# A nanobody against a sponge death domain

The starting design is a nanobody modelled around the C-terminal end of its target, a death domain-containing protein from Amphimedon queenslandica.

Target sequence: TLTIKDLVDIIRVLKDGNFQTTKWLNLGLYLGLIHNDLKVIETNYPRDAERCLRECLAKWLTDDIEATWNKLTIAVGEVGETSVAEYIHV

Starting nanobody: QVQLQESGGGLVQAGGSLRLSCAASGSISSDDNMGWYRQAPGKEREFVAAIIYDGSTRYADSVKGRFTISRDNAKNTVYLQMNSLKPEDTAVYYCAVRVFSRGAERYWGQGTQVTVSS

Computed backbone of the complex, before any changes:
């Protein structure tokens, strides 16, 4: 189970796998976050997709007490980042 | 903390077969994903095959139908059966494991040379 302590590793793996940061909002939706919460993040950090991605993942890790690498991998695939999802696998 | 030892590489004629093995030891479990990458001279290391925790397999398009990955959980060993080998399969083949309990860190073996002659 992942927590906020795992945020650094998640960011590293997504970056190393070349995740497109502009897909952060849809990633948050597939992770189960509420659209309004994601729009607040966007408003707080306009035109800063890297920061929005970080804040989105931090929110997810805080809200989901059963956060897992498998959930993240599925969500990454759902936003169309299939090669990144495979990179997370191995 | 995780050690990977590859074996089974060598020289083979085109159309032939080889079976690679990779024994993993240390802090690893059957829930960790294992796979194979390869690197030809002057090229980037590329994905070949993976077997993930639920037993499902993934393959690069260039090897589908010719290569088969399998795993013996009792021995923490992953295998790559390579059939119908082509000169373009010539590369150093690396075993990889992703250990999710350790920050999803990826560990590599030393590599084993596969050379396919025409």
């Amino acid at each position: 189970t992942l927590t906020i302590k795992d945020l650094v590793d998640i960011i590293r793996v997504l970056k190393d796998g070349n995740f497109q940061t502009t897909k952060w909002l849809n990633l948050g939706l597939y992770l189960g976050l509420i659209h309004n919460d994601l729009k607040v993040i966007e408003t707080n950090y306009p035109r800063d997709a890297e920061r929005c991605l970080r804040e989105c993942l931090a929110k997810w890790l805080t809200d989901d007490i059963e956060a897992t690498w498998n959930k993240l991998t599925i969500a990454v695939g759902e936003v169309g980042e299939t090669s990144v999802a495979e990179y997370i696998h191995v | 903390q995780v050690q990977l030892q590859e074996s089974g590489g060598g020289l083979v004629q085109a159309g032939g077969s080889l079976r690679l093995s990779c024994a993993a030891s240390g802090s690893i479990s059957s829930d960790d994903n294992m796979g194979w990458y390869r690197q030809a001279p002057g090229k980037e290391r590329e994905f070949v095959a993976a077997i993930i925790y639920d037993g499902s397999t993934r393959y690069a398009d260039s090897v589908k139908g010719r290569f088969t990955i399998s795993r013996d959980n009792a021995k923490n060993t992953v295998y790559l059966q390579m059939n119908s080998l082509k000169p373009e399969d010539t590369a150093v083949y690396y075993c990889a494991v992703r250990v999710f309990s350790r920050g999803a860190e990826r560990y590599w073996g030393q590599g084993t040379q596969v050379t396919v002659s025409s």

Numbering runs sequentially along each chain, without an antibody numbering scheme. The nanobody's N33, Y37, R98 and R106 hydrogen-bond to the backbone of the target's Y87 to V90. CDR2 meets target N70, E86, H89 and V90, while the tip of CDR3 reaches target W69 and R12.

Every structure and effect on binding here is computed, and none has been measured. Each mutant is compared with the parent sequence, the best design up to that point, and its mutations carry forward only if it becomes the new parent.

## CDR2 and the tip of CDR3

R58N and G103N replace an arginine that forms a salt bridge with target E86 and a glycine whose backbone bonds to target R12. The mutant scores below the parent. N58 hydrogen-bonds to target H89 instead, while N103 keeps the backbone bond and touches target D9. The loop may prefer glycine's flexibility, but the two effects cannot be separated.

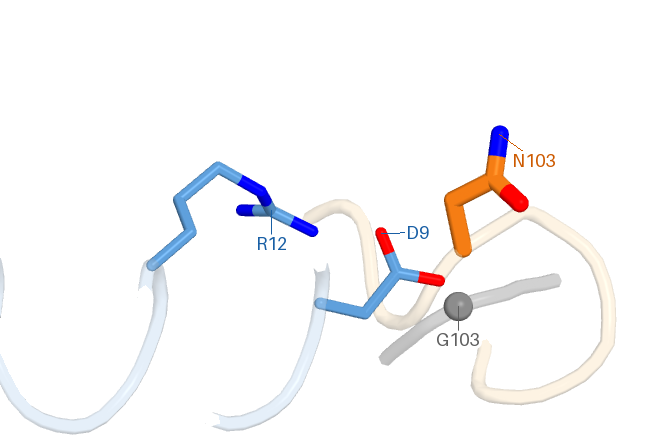
G103N beside target D9 and R12, with the old side chain in gray, the new one in orange and target residues in blue. Throughout, dashed lines are the polar contacts of just the one model drawn; some don't hold up in repeat predictions, and the text doesn't count them.

S56N alters a CDR2 serine with no steady hold on the target. The result is level with the parent. Asparagine finds no partner either, which probably explains the indifference.

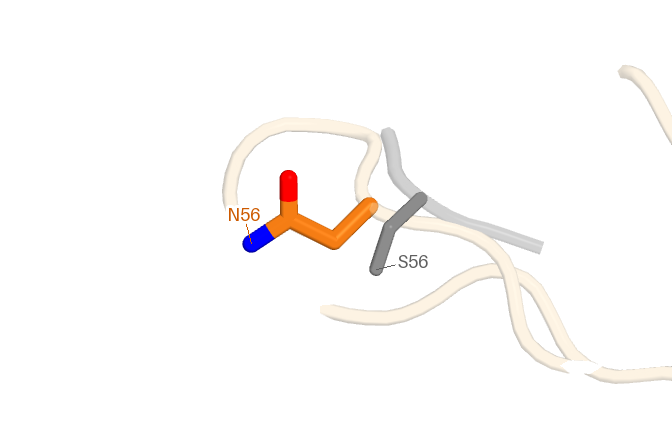
S56N, with no target residue close enough to draw.

F100Q swaps the ring resting on target W69 for a polar amide. Alone, it scores far below the parent, and no reliable binding mode emerges. Glutamine probably cannot replace a broad, nonpolar face against tryptophan.

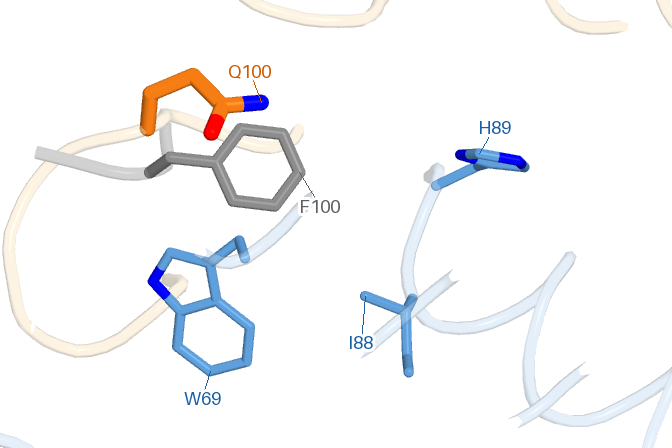
F100Q laid onto the parent's pose, near target W69, I88 and H89.

## Around the target's C-terminus

In R98P with A104M, the original arginine bonds to the backbone of target Y87 and I88, and the alanine lies against target W69. This pair scores below the parent. The nanobody docks differently, with P98 on target G32 and I34, and M104 on target G32, D63 and D64. Proline cannot donate hydrogen bonds, which may help explain the move.

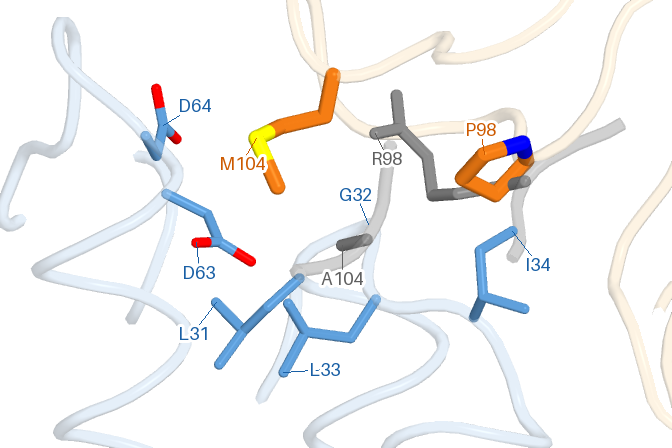
R98P and A104M near target L31 to I34, D63 and D64, with the old binder laid onto the new pose.

G35K and A50E put long, charged side chains where glycine grazes target V90 and alanine presses against it. The mutant falls far below the parent and has no convincing placement. Crowding or buried charge beside the valine could be responsible.

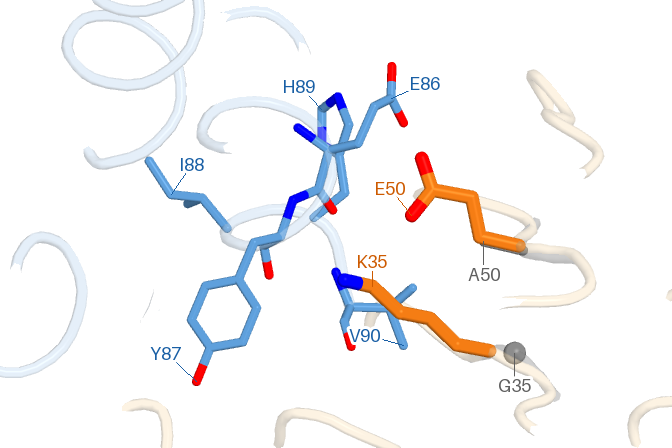
G35K and A50E laid onto the parent's pose, near target E86 to V90.

R58Y exchanges the salt-bridging partner of target E86 for an aromatic residue. It scores about even with the parent. Y58 leans on target H89 and framework F47 gains target E86 and V90, although R98 loses its packing on that valine. The new packing apparently offsets the losses.

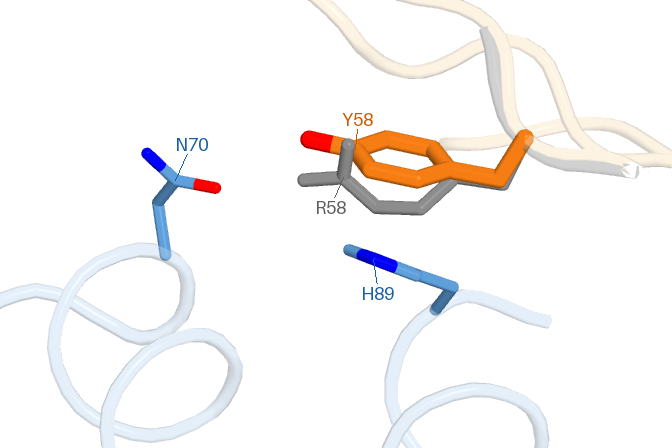
R58Y near target N70 and H89, with the old binder laid onto the new pose.

## CDR3 along W69 and Y87

A96W, F100I and A104V change an alanine at the edge of target V90 and both residues lying on target W69. Together they score far below the parent, leaving the pose uncertain. Losing the ring may suffice, though enlarging either alanine could also obstruct the fit.

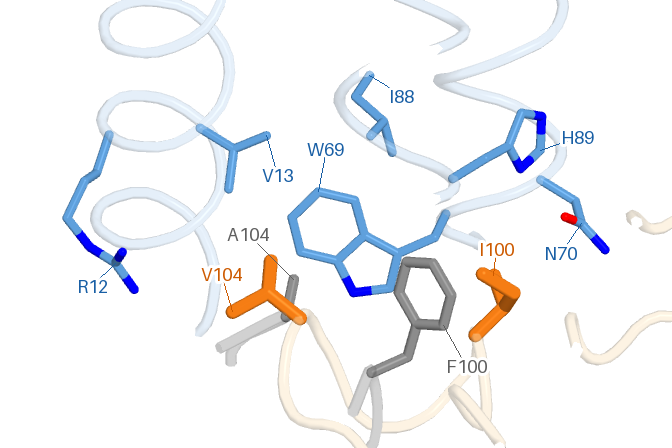
A104V and F100I with target R12, V13, W69, N70, I88 and H89.

R58Y, A104Y and R106V replace partners of target E86, W69 and Y87, respectively; R106 also bonds to the backbone of target V90. The combination lands far below the parent, without a dependable pose. Since R58Y alone is neutral, suspicion falls on the bulk of Y104 or on V106, whose side chain cannot hydrogen-bond.

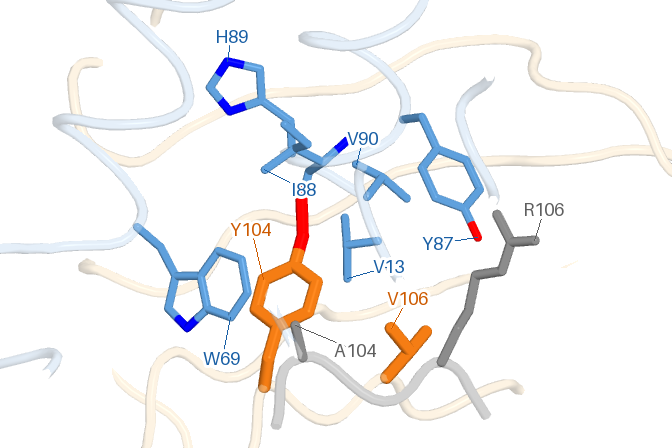
A104Y and R106V with target V13, W69 and Y87 to V90.

A96L enlarges the alanine near target V90, and R98K replaces the arginine holding the backbone of target Y87 and I88. This mutant scores far below the parent, and its position is unresolved. Lysine keeps the charge but lacks arginine's flat, multipronged donor group; leucine may also be too large.

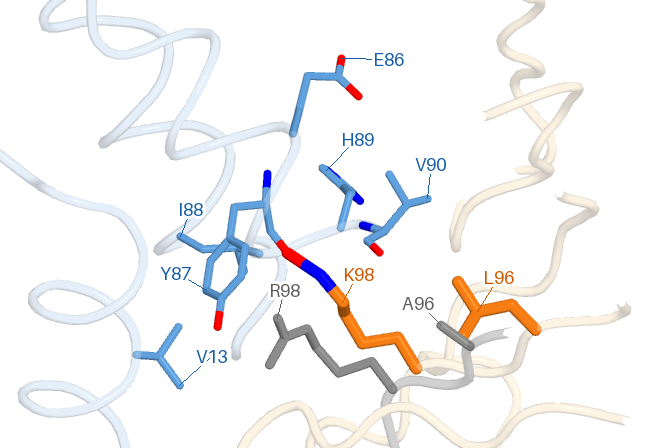
R98K and A96L with target V13 and E86 to V90.

## CDR1 and the neighbouring CDR3

M34L changes a residue that only brushes target V90. It scores neither clearly above nor below the parent. Leucine is just as peripheral, and probably serves the nanobody's core much as methionine does.

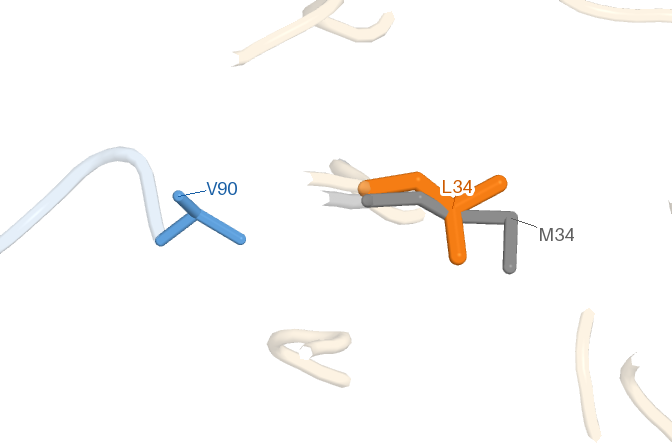
M34L near target V90.

N33Y replaces the asparagine bonded to the backbone of target H89, while F100I and A104T alter the pair on target W69. The outcome is far below the parent, with no trustworthy complex. Loss of the ring at 100 is again a plausible cause, so the other mutations cannot be judged individually.

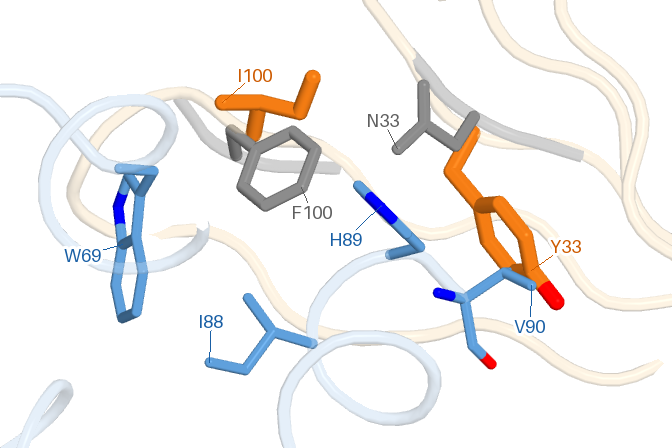
N33Y and F100I laid onto the parent's pose, near target W69, I88, H89 and V90.

E105R reverses a charge on the fringe of target R12, and R106Q replaces the arginine touching target Y87 and V90. The mutant scores above the parent and becomes the new parent sequence. Q106 preserves the old contacts and adds a hydrogen bond to target Y87, while F47 gains target E86 and V90. R105 stays marginal, and R98 now lies close to the like-charged target R12. The added bond may help, but neither mutation is tested alone.

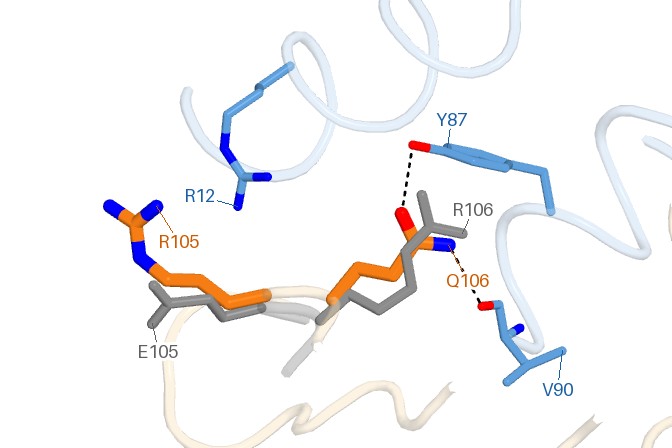
R106Q and E105R with target R12, Y87 and V90.

## The flanks of H89 and V90

I52Y and R58Y replace residues that both touch target H89 in this parent, R58 also pairing with target E86; Q106R replaces the glutamine bonded to target Y87. The mutant scores far below the parent. Y52 reaches target N70 and hydrogen-bonds to target H89, and Y58 also lies on that histidine. However, the salt bridge, the bond from 106 to the tyrosine and R98's packing on the histidine all disappear. Those losses, or crowding by the new rings, may outweigh the gains.

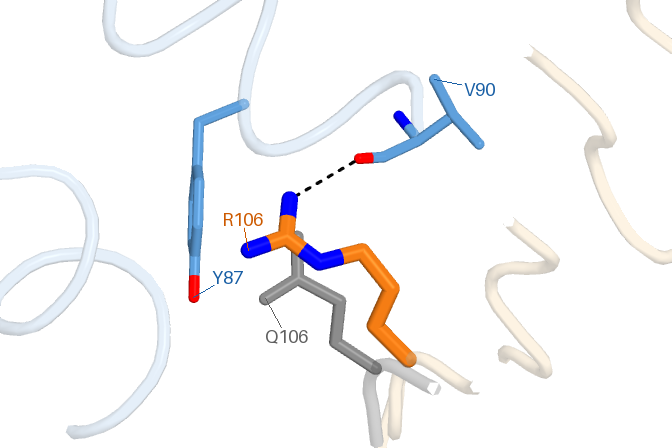
Q106R with target Y87 and V90.

Y53F removes a hydroxyl from a residue now only skimming target N70, and R58P removes the arginine on target E86 and H89. The result roughly matches the parent. F53 remains marginal and P58 has no steady contact, further suggesting that the salt bridge is dispensable.

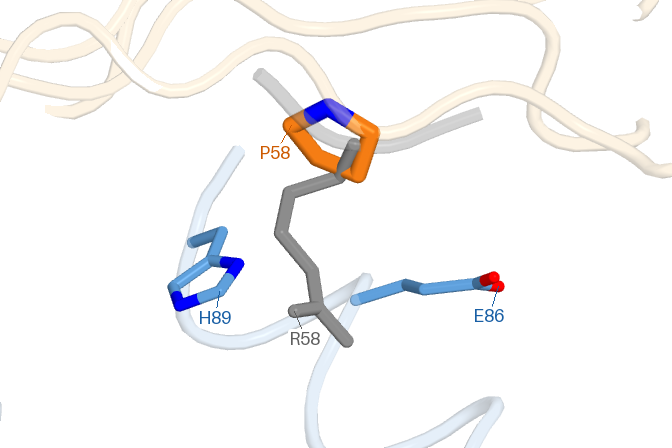
R58P with target E86 and H89.

N33L, R98K and F100L alter the backbone partners of target H89, Y87 and I88, along with the ring on target W69. They score far below the parent, and no credible pose remains. Preserving rough size, charge or hydrophobicity seems insufficient, though the blame cannot be divided.

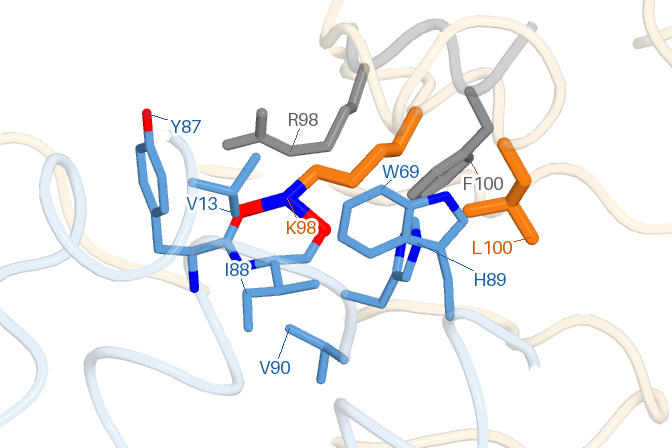
R98K and F100L with target V13, W69 and Y87 to V90.

R58Y returns with V97M and V99D. The arginine contacts target E86 and H89, V97 grazes target V90, and V99 has no steady partner. This mutant scores above the parent, and all three mutations carry forward. Y58 rests on target H89 and F100 gains target I88, while R98 loses the histidine. Neither M97 nor D99 holds the target. Because R58Y was neutral in the starting design, an indirect effect on CDR3 is plausible but unproven.

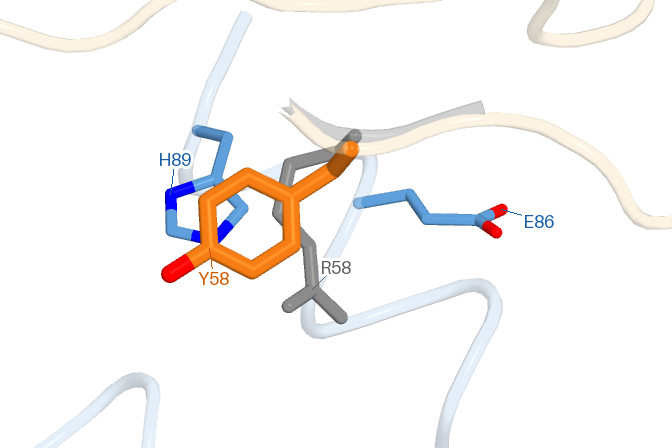
R58Y with target E86 and H89.

A50Y and I52L change the residues against target V90 and H89, respectively. The pair scores far below the parent and cannot be placed with confidence. Tyrosine at 50 is the likelier culprit, as it would fill space that the target's valine needs.

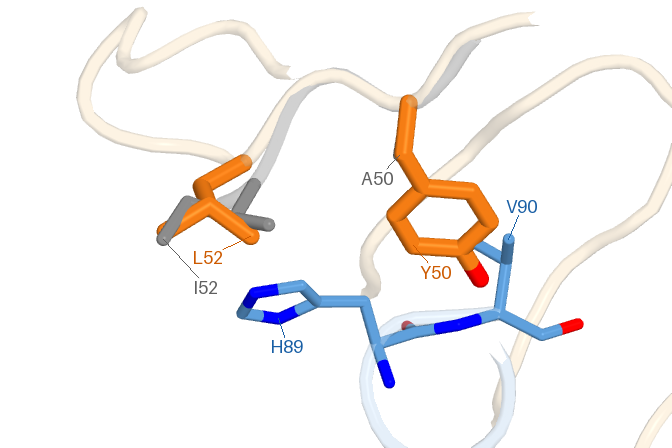
A50Y and I52L laid onto the parent's pose, near target H89 and V90.

I52T makes the side chain against target H89 smaller and more polar. It scores above the parent and is kept. T52 has no steady target contact, so the contacts do not explain the gain, although the histidine may benefit from extra room.

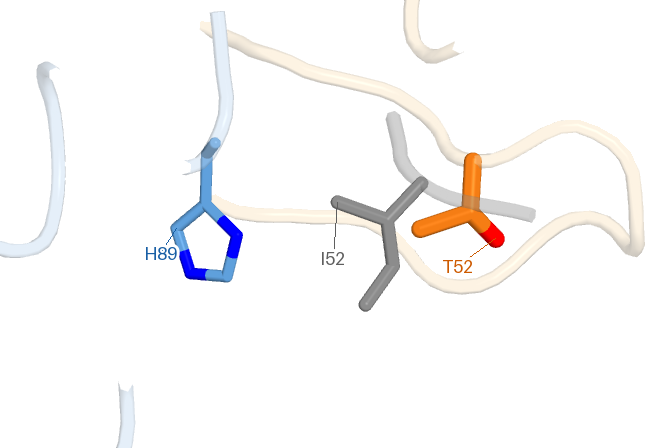
I52T near target H89.

## What this target wants

The best design overall carries I52T, R58Y, V97M, V99D, E105R and R106Q. It scores far above the start, with a confidently predicted interface.

Final nanobody: QVQLQESGGGLVQAGGSLRLSCAASGSISSDDNMGWYRQAPGKEREFVAAITYDGSTYYADSVKGRFTISRDNAKNTVYLQMNSLKPEDTAVYYCAMRDFSRGARQYWGQGTQVTVSS

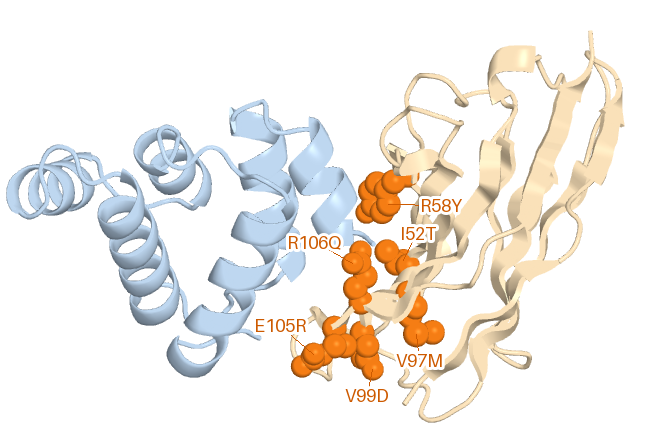
The final complex, with the target in pale blue, the nanobody in pale orange and side chains that differ from the start as orange spheres.

The predictions favor a binder that grips the backbone of target Y87 to V90 with polar side chains, here N33, R98 and Q106, and covers target W69 with F100 beside a small A104. The case for F100 rests on a single mutation, whereas N33, R98 and A104 were changed only in combinations. G103 adds a backbone bond to target R12.

Target V90 is cradled by the nanobody's Y37, F47, A50 and R98, and appears to need neighbouring positions 35, 50 and 96 kept small. Beside target H89, the predictions prefer threonine to isoleucine at 52 and accept tyrosine at 58, with no need for a salt bridge to target E86. They argue against bulk or buried charge around the terminal valine, against giving up the ring at 100, and against treating lysine as a safe substitute for R98.